Interviewer: The target is a response regulatory domain-containing protein, with this sequence: MTMHPPATVLVVEDEAFLLFAIADELREAGFDVLEATNADQAIRFLEARQDIAILFTDIDMPGSMDGLRLSAAVRDRWPPIKIIITSGKRQPAQDAMPSGGVFLPKPYAPVTVAATIHGLLAWRTPAVKDR

The starting binder is an antibody Fv: VH: EVQLVESGGGLVQPGGSLRLSCAASGFKFSYYPMNWVRQAPGKGLEWVGQINVTPLGGTTHYAESVKGRFTISRDDSKNSLYLQMNSLKTEDTAVYYCARTDEHNPAIAYWGQGTTVTVSS VL: DIVMTQTPLSLSVTPGQPASISCKSSQSVVDFFGKTLFNWVLQKPGQSPQRLIYEGSNRDSGVPDRFSGSGSGTDFTLKISRVEAEDVGVYYCMQAYDDYTFGQGTKLEIK

Structure prediction before any mutation:
Amino acid sequence: MTMHPPATVLVVEDEAFLLFAIADELREAGFDVLEATNADQAIRFLEARQDIAILFTDIDMPGSMDGLRLSAAVRDRWPPIKIIITSGKRQPAQDAMPSGGVFLPKPYAPVTVAATIHGLLAWRTPAVKDR
Amino acid sequence: EVQLVESGGGLVQPGGSLRLSCAASGFKFSYYPMNWVRQAPGKGLEWVGQINVTPLGGTTHYAESVKGRFTISRDDSKNSLYLQMNSLKTEDTAVYYCARTDEHNPAIAYWGQGTTVTVSS
Amino acid sequence: DIVMTQTPLSLSVTPGQPASISCKSSQSVVDFFGKTLFNWVLQKPGQSPQRLIYEGSNRDSGVPDRFSGSGSGTDFTLKISRVEAEDVGVYYCMQAYDDYTFGQGTKLEIK
């Protein structure tokens, strides 16, 4: 008998201890978790996998692009993916946020992240043009 | 074990109000969107509305037949879901079920026992 | 709204014989990730509804293997290989792609 596969969450966080902690909590909540420490690694996962449902990314990352630019790329190239953005700084201006993106300020409780993911997955877009 | 127990049903006159409650246990209530579904006597199942998780603003969405008259709320500290029904009509007569989504998709996975609302003179 | 059409609406079956229930949606209920947002639900007499089949073809925990779901996109079938007395009740299909809509129900009875 085939078990139904868990939803896949791509977590992008450059701080290893925080990445491990959130990934562990999300796995305990029943999610499949892909871990990336920068945007380039995240893009490689996105290009290789067809089953990523959630991007959870820090804004403040070194490398080729920060989390806001990553989020914009994801919104553009993979529109169904739900996006959660986190930062220790102020929430970005609304026009800098990806459409439909959710902001969770640091410090966040891992339980809040899990609840947010469940809510995003359980919410279906009404039959309107702004999918 | 997931358990959902509805209460607050009863007899009410048209135009009246009634508040239903659903007590949840056996899972982390705050993690899940919650639904109300109803079944009129001898009829099929009809979705009433949904409330999302609190970190997403606890937003609500309703079937057209109840929009403007019914309000869904939740209290995560009490593991409780509520349905406030105002301006009740005879066609609102039904068994009302509390329902929880699946862990990984929006479909309904768990149903409560139901509570009966009768709207008549 | 996505309309879910069940056939037949009533089914009377001799114990031990197979049964088949069809459900057609007015549009595809498969999301971008390939998940089929379609369930079969059983309501036994005097009981609340219970999930039987999730994502089109997966049996829920505790559901006997004589129940099977199949189909794709818009056309779904629930089969019971050998109907038993405990299988009586009303079977509903439902979609969770755009809000929630249910089929009209199929009442299964024993001859």

How does it sit?

Designer: Every structure here is modelled and every verdict on binding is a prediction, not a measurement. H: and L: mark the binder's heavy and light chains, numbered sequentially, and unprefixed residues belong to the target.

The heavy chain lies along the target helix from V111 to A122. H:Y31 covers V111, A114, A115 and H118, while H:P33, H:V53 and H:L56 gather around G119. CDR-H3 reaches H118, A122 and H4, near the target's N-terminus. The light chain also meets H4, along with the loops bearing P80 and R124.

Interviewer: What does the first trial, H:Y31D with H:P33L, do?

Designer: It is predicted to impair binding severely, so the start remains the running best. Both CDR-H1 residues originally rest on the helix, but the variant has no reliable placement. Aspartate probably suits the nonpolar patch around V111 poorly, though its effect can't be separated from the leucine's.

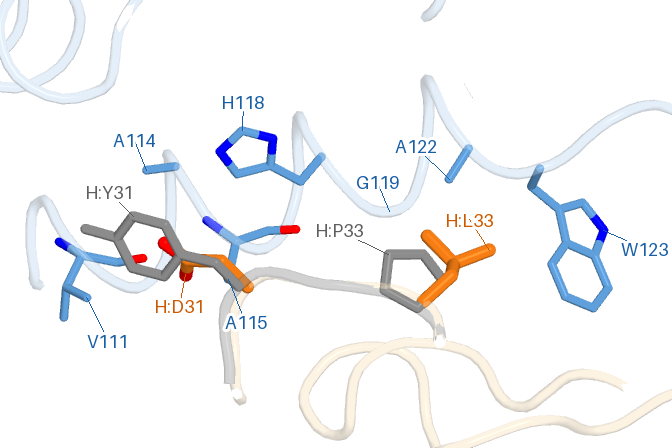
H:Y31D and H:P33L are overlaid on the earlier pose near V111, H118 and A122, with old side chains gray, new ones orange and target residues blue. The close-ups each come from a single predicted structure, whose polar contacts are dashed; the text follows the consensus of the predictions, so the two can differ.

Interviewer: What about H:L56Q, H:D102S and L:Y54L?

Designer: The modelled interface deteriorates sharply, and the start stays. H:L56 in CDR-H2 lies against V102, T116, G119 and L120, while H:D102 hydrogen-bonds to H4 and L:Y54 leans on that histidine. With no dependable pose afterward, I can only infer that disturbing either site or both is costly.

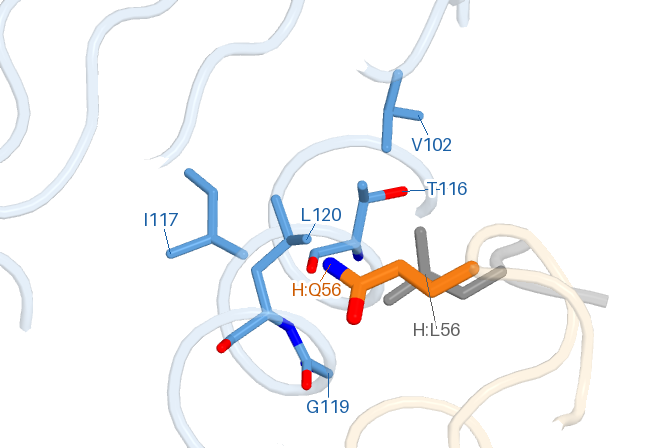
H:L56Q is superimposed on the earlier pose beside V102, T116, G119 and L120.

Interviewer: And H:P33V alone?

Designer: This replacement is predicted to improve binding and becomes the running best. Proline touches G119 and A122, whereas valine touches A122 and W123. A small, branched hydrophobic side chain seems to fit well beside the tryptophan. Elsewhere, L:S61 picks up M1, while L:K35 loses its hydrogen bond to the P5 backbone.

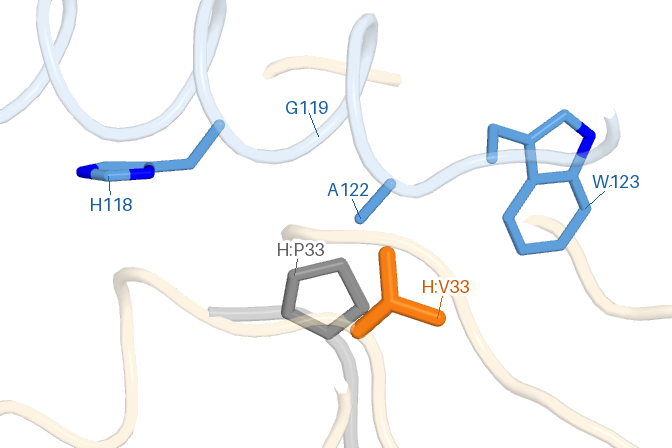
H:P33V appears with H118, G119, A122 and W123.

Interviewer: How does H:L56Q fare with H:T59W?

Designer: The pair is predicted to destabilize the complex greatly and is dropped. H:T59 only grazes W123, whereas H:L56 sits on a largely hydrophobic patch, and the variant cannot be placed with confidence. Both trials containing H:L56Q go badly, which casts suspicion on the polar glutamine, but neither isolates it.

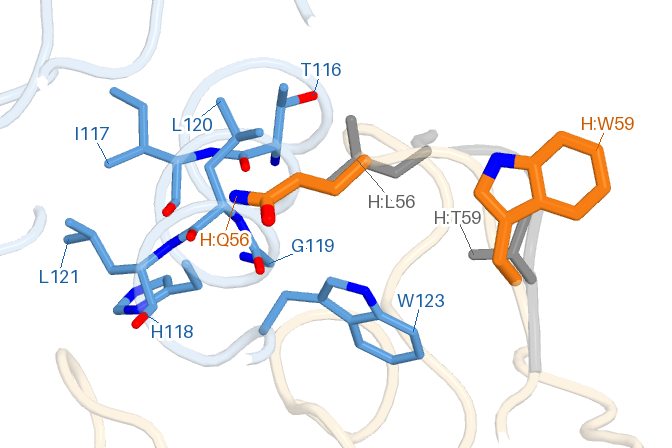
H:L56Q and H:T59W are laid onto the earlier pose near T116, L120 and W123.

Interviewer: What happens with L:Y54G, L:Y97F and L:D99T?

Designer: Predicted binding is about the same, so the running best stands. Glycine gives up the framework tyrosine's packing on T2 and H4 and its hydrogen bond to the M3 backbone. In CDR-L3, threonine forfeits a salt bridge to R124, and either ring at L:97 only skims the target. The contacts don't explain why these losses cost so little.

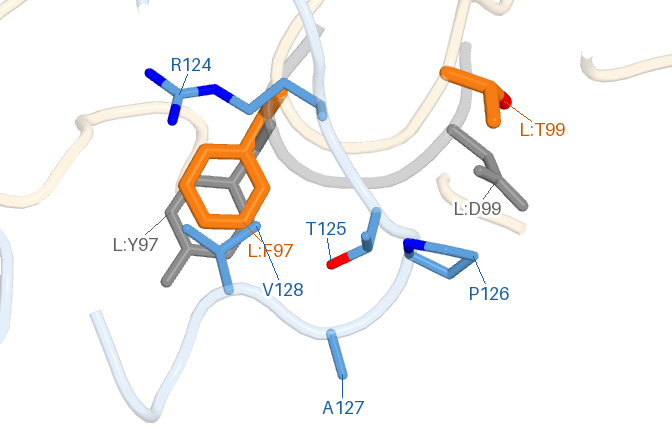
L:Y97F and L:D99T are shown beside the target stretch from R124 to V128.

Interviewer: And H:Y32F with L:F32D?

Designer: Together they are predicted to strengthen binding, and both carry forward. Neither ring at H:32 makes lasting contact with the target. In CDR-L1, aspartate touches P80 just as phenylalanine does. H:P106 gains contact with R124 as H:H61 and L:D99 lose theirs. An acid may suit the target's arginine-bearing tail, but neither replacement can take the credit alone.

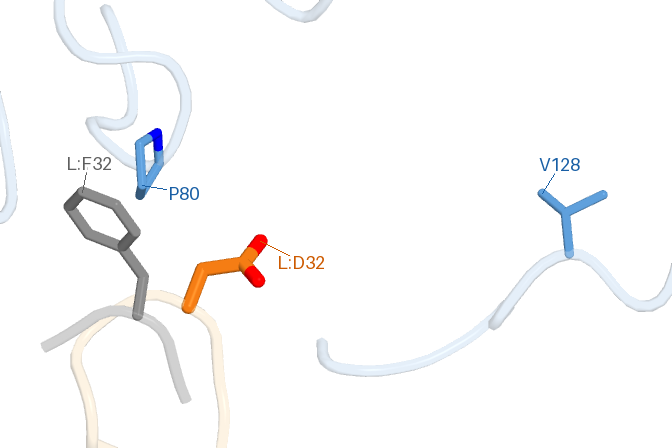
L:F32D is drawn with P80 and V128.

Interviewer: What comes of H:T59Y and H:P106R?

Designer: They are expected to hurt, and neither is kept. Tyrosine, like threonine, merely brushes W123. In CDR-H3, arginine keeps A122 but exchanges R124 for W123, and H:E103 trades its backbone hydrogen bond with H118 for other contacts. A positive charge near R124 may be unwelcome.

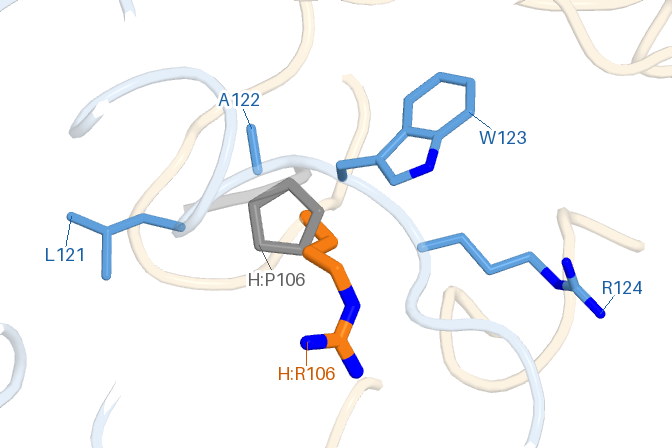
H:P106R sits among L121, A122, W123 and R124.

Interviewer: What about H:Y31L by itself?

Designer: It is predicted to weaken binding, so tyrosine stays. Leucine holds on to A114, A115 and H118 but no longer reaches V111. That suggests hydrophobicity alone is not enough, and that the ring's length helps it span these helical turns.

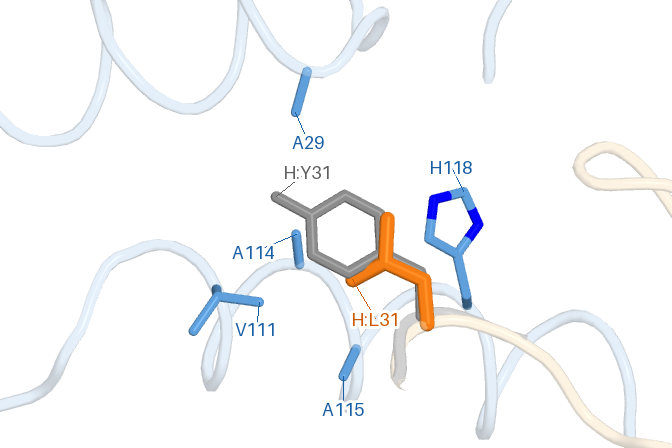
H:Y31L is shown against A29, V111, A114, A115 and H118.

Interviewer: And H:V53L?

Designer: The modelled interface deteriorates drastically, and valine is retained. This CDR-H2 residue rests on G119, and with leucine no trustworthy pose emerges. Glycine has no side chain and lets the binder come very close to the helix, so there is probably no room for an extra carbon.

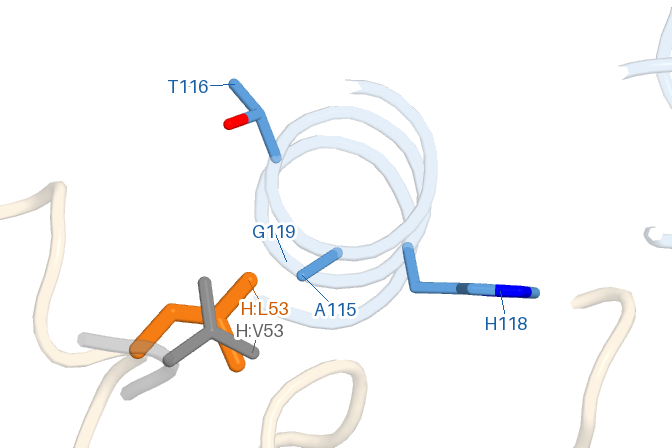
H:V53L is overlaid on the earlier pose beside A115, T116, H118 and G119.

Interviewer: How does the trial of H:Y31F with L:Y100T go?

Designer: It is predicted to stabilize the complex, giving a new running best. Phenylalanine keeps V111, A114, A115 and H118, so the hydroxyl looks dispensable. Neither residue at L:100, in CDR-L3, engages the target steadily. Elsewhere, H:H104 gains L121 and L:E55 hydrogen-bonds to H4, while H:E103 loses its backbone bond with H118. Which replacement matters is unclear.

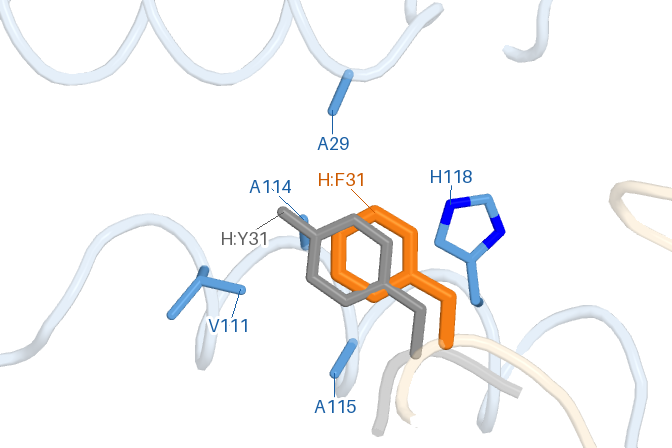
H:Y31F appears beside V111, A114, A115 and H118.

Interviewer: What do H:N105S and L:D60Q do?

Designer: They leave predicted binding essentially unchanged and are not adopted. Serine, like asparagine, only skirts L121 and A122, and L:60 in CDR-L2 has no persistent contact either way. Both positions appear peripheral.

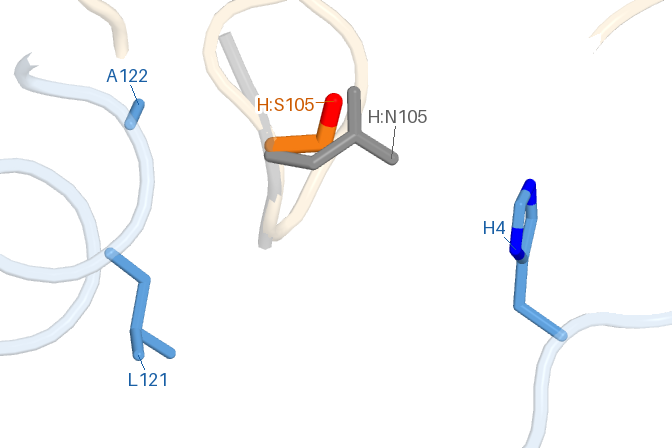
H:N105S is drawn with H4, L121 and A122.

Interviewer: And H:F31W with H:D102K?

Designer: This combination is predicted to impair binding and is set aside. Tryptophan reaches A29 in place of V111. Lysine loses the aspartate's hydrogen bond and packing with H4, and hardly reaches M1. It cannot accept a hydrogen bond as aspartate can, which may matter, although the larger ring could contribute too.

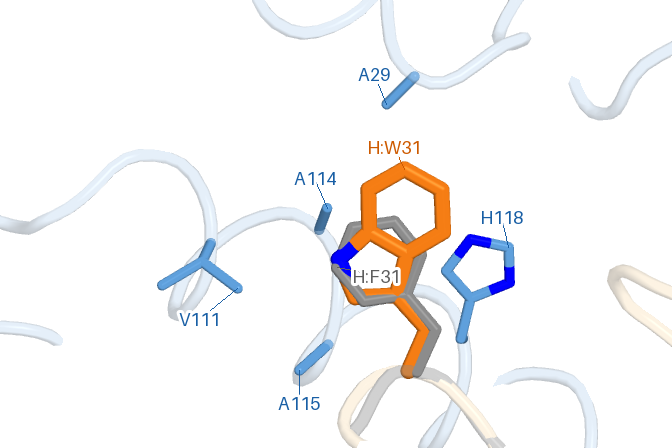
H:F31W is shown with A29, V111, A114, A115 and H118.

Interviewer: What about H:P106V and L:E55L?

Designer: They are expected to hurt badly, so the running best holds. Beforehand, the proline rests on A122 and the CDR-L2 glutamate hydrogen-bonds to H4; afterward, the binder's position is uncertain. Leucine's side chain cannot form that bond, and losing proline may loosen CDR-H3.

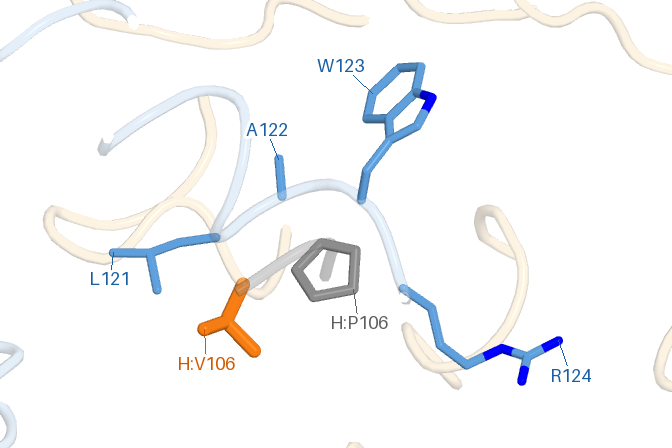
H:P106V appears near L121, A122, W123 and R124.

Interviewer: How do H:V33M and H:V53F fare?

Designer: They are predicted to weaken binding greatly, and both valines stay. H:V33 fits against A122 and W123, and H:V53 against G119, but the variant finds no convincing pose. Crowding against the helix is a likely cause, consistent with H:V53L.

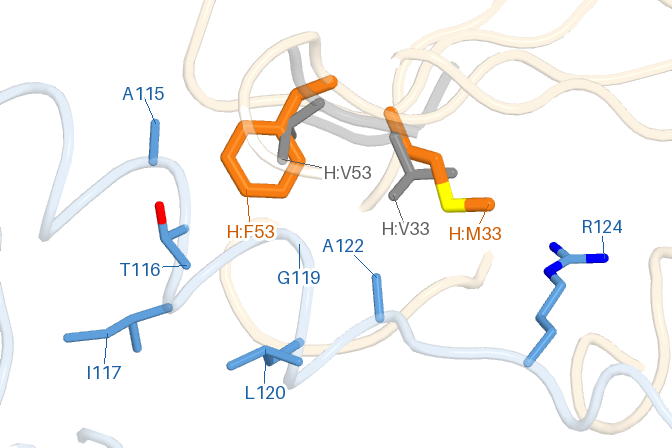
H:V53F and H:V33M are drawn with T116, G119, L120 and A122.

Interviewer: What happens with H:F31Y, H:H104Y and H:A107L?

Designer: The modelled interface improves, and all three enter the running best. In CDR-H3, H:H104 touches the target's A7, F31 and L121. Tyrosine keeps those and adds H4, P6 and H118, and H:E103 regains its backbone bond with H118. H:Y31 covers the same patch as phenylalanine, and H:107 has no steady contact before or after. The larger ring at H:104 plausibly helps by bridging the N-terminal segment and the helix, though this trial doesn't isolate it.

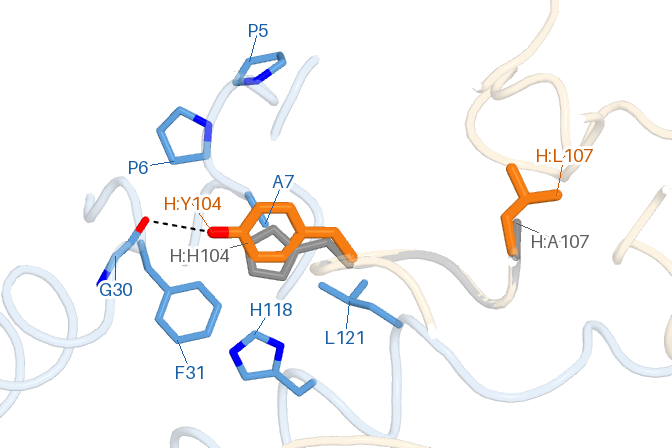
H:H104Y and H:A107L are shown with the target's P6, A7, F31, H118 and L121.

Interviewer: And H:Y31W, H:E103K and L:T100Y?

Designer: Predicted binding holds about level, so none is kept. Tryptophan again swaps V111 for A29. Lysine loses the glutamate's packing on H4 but preserves the backbone hydrogen bond with H118, and L:100 still has no regular partner. R124 loses its salt bridges to L:D98 and L:D99 while gaining a backbone hydrogen bond with L:Y97. Gains may offset losses, and tryptophan at H:31 seems tolerable in this company.

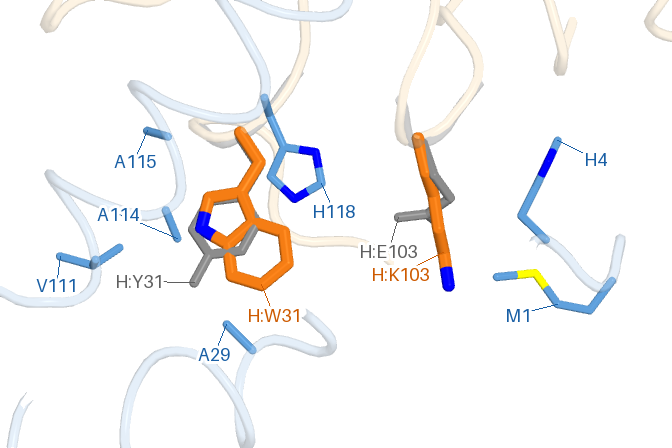
H:Y31W and H:E103K appear with H4, A29, V111 and H118.

Interviewer: What about H:V33Y, H:L56F and H:P106M?

Designer: These are predicted to destabilize the complex severely and are discarded. H:V33 and H:P106 both meet A122, and H:L56 covers the patch around L120. All three grow, and no reliable pose remains. Excess bulk is a reasonable guess, without singling out one position.

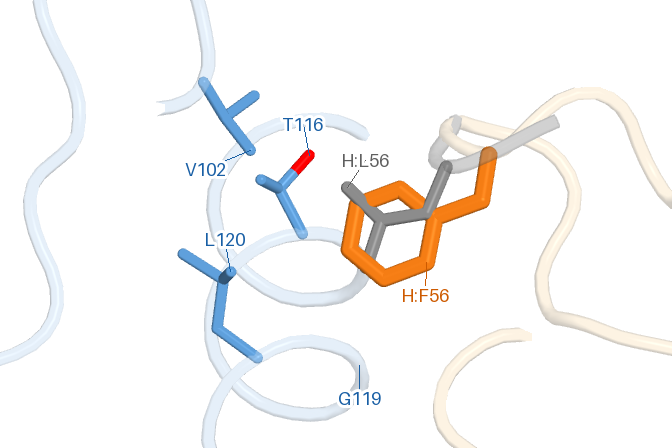
H:L56F is drawn beside V102, T116, G119 and L120.

Interviewer: Which design ranks best overall?

Designer: The one from the trial of H:F31Y, H:H104Y and H:A107L: VH: EVQLVESGGGLVQPGGSLRLSCAASGFKFSYFVMNWVRQAPGKGLEWVGQINVTPLGGTTHYAESVKGRFTISRDDSKNSLYLQMNSLKTEDTAVYYCARTDEYNPLIAYWGQGTTVTVSS VL: DIVMTQTPLSLSVTPGQPASISCKSSQSVVDDFGKTLFNWVLQKPGQSPQRLIYEGSNRDSGVPDRFSGSGSGTDFTLKISRVEAEDVGVYYCMQAYDDTTFGQGTKLEIK

It is predicted to bind far better than the start, from which it differs by H:Y32F, H:P33V, H:H104Y, H:A107L, L:F32D and L:Y100T. Its interface is confidently modelled and includes a salt bridge from L:D32 to R131.

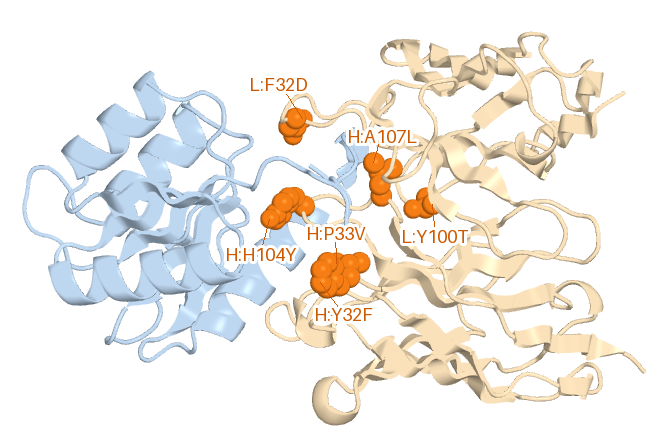
The whole final complex shows the target in pale blue, the binder in pale orange and side chains that differ from the start as orange spheres.

Interviewer: So what does this target want from a binder?

Designer: The predictions favor a close, mostly hydrophobic fit along the helix: tyrosine or phenylalanine at H:31 reaching V111, valine at H:33 beside A122 and W123, and valine at H:53 over G119. With less certainty, since the evidence comes from combined replacements, they favor leucine at H:56, tyrosine at H:104 and proline at H:106. Around that core, they lean toward hydrogen-bond partners for H4, such as H:D102, and an acid at L:32 near R131, while the salt bridges to R124 look negotiable.

They argue most clearly against enlarging H:53 or putting leucine at H:31. Bulky residues at H:33, glutamine or phenylalanine at H:56, and replacements of H:P106 appear only in variants predicted to bind worse, so they too are best avoided.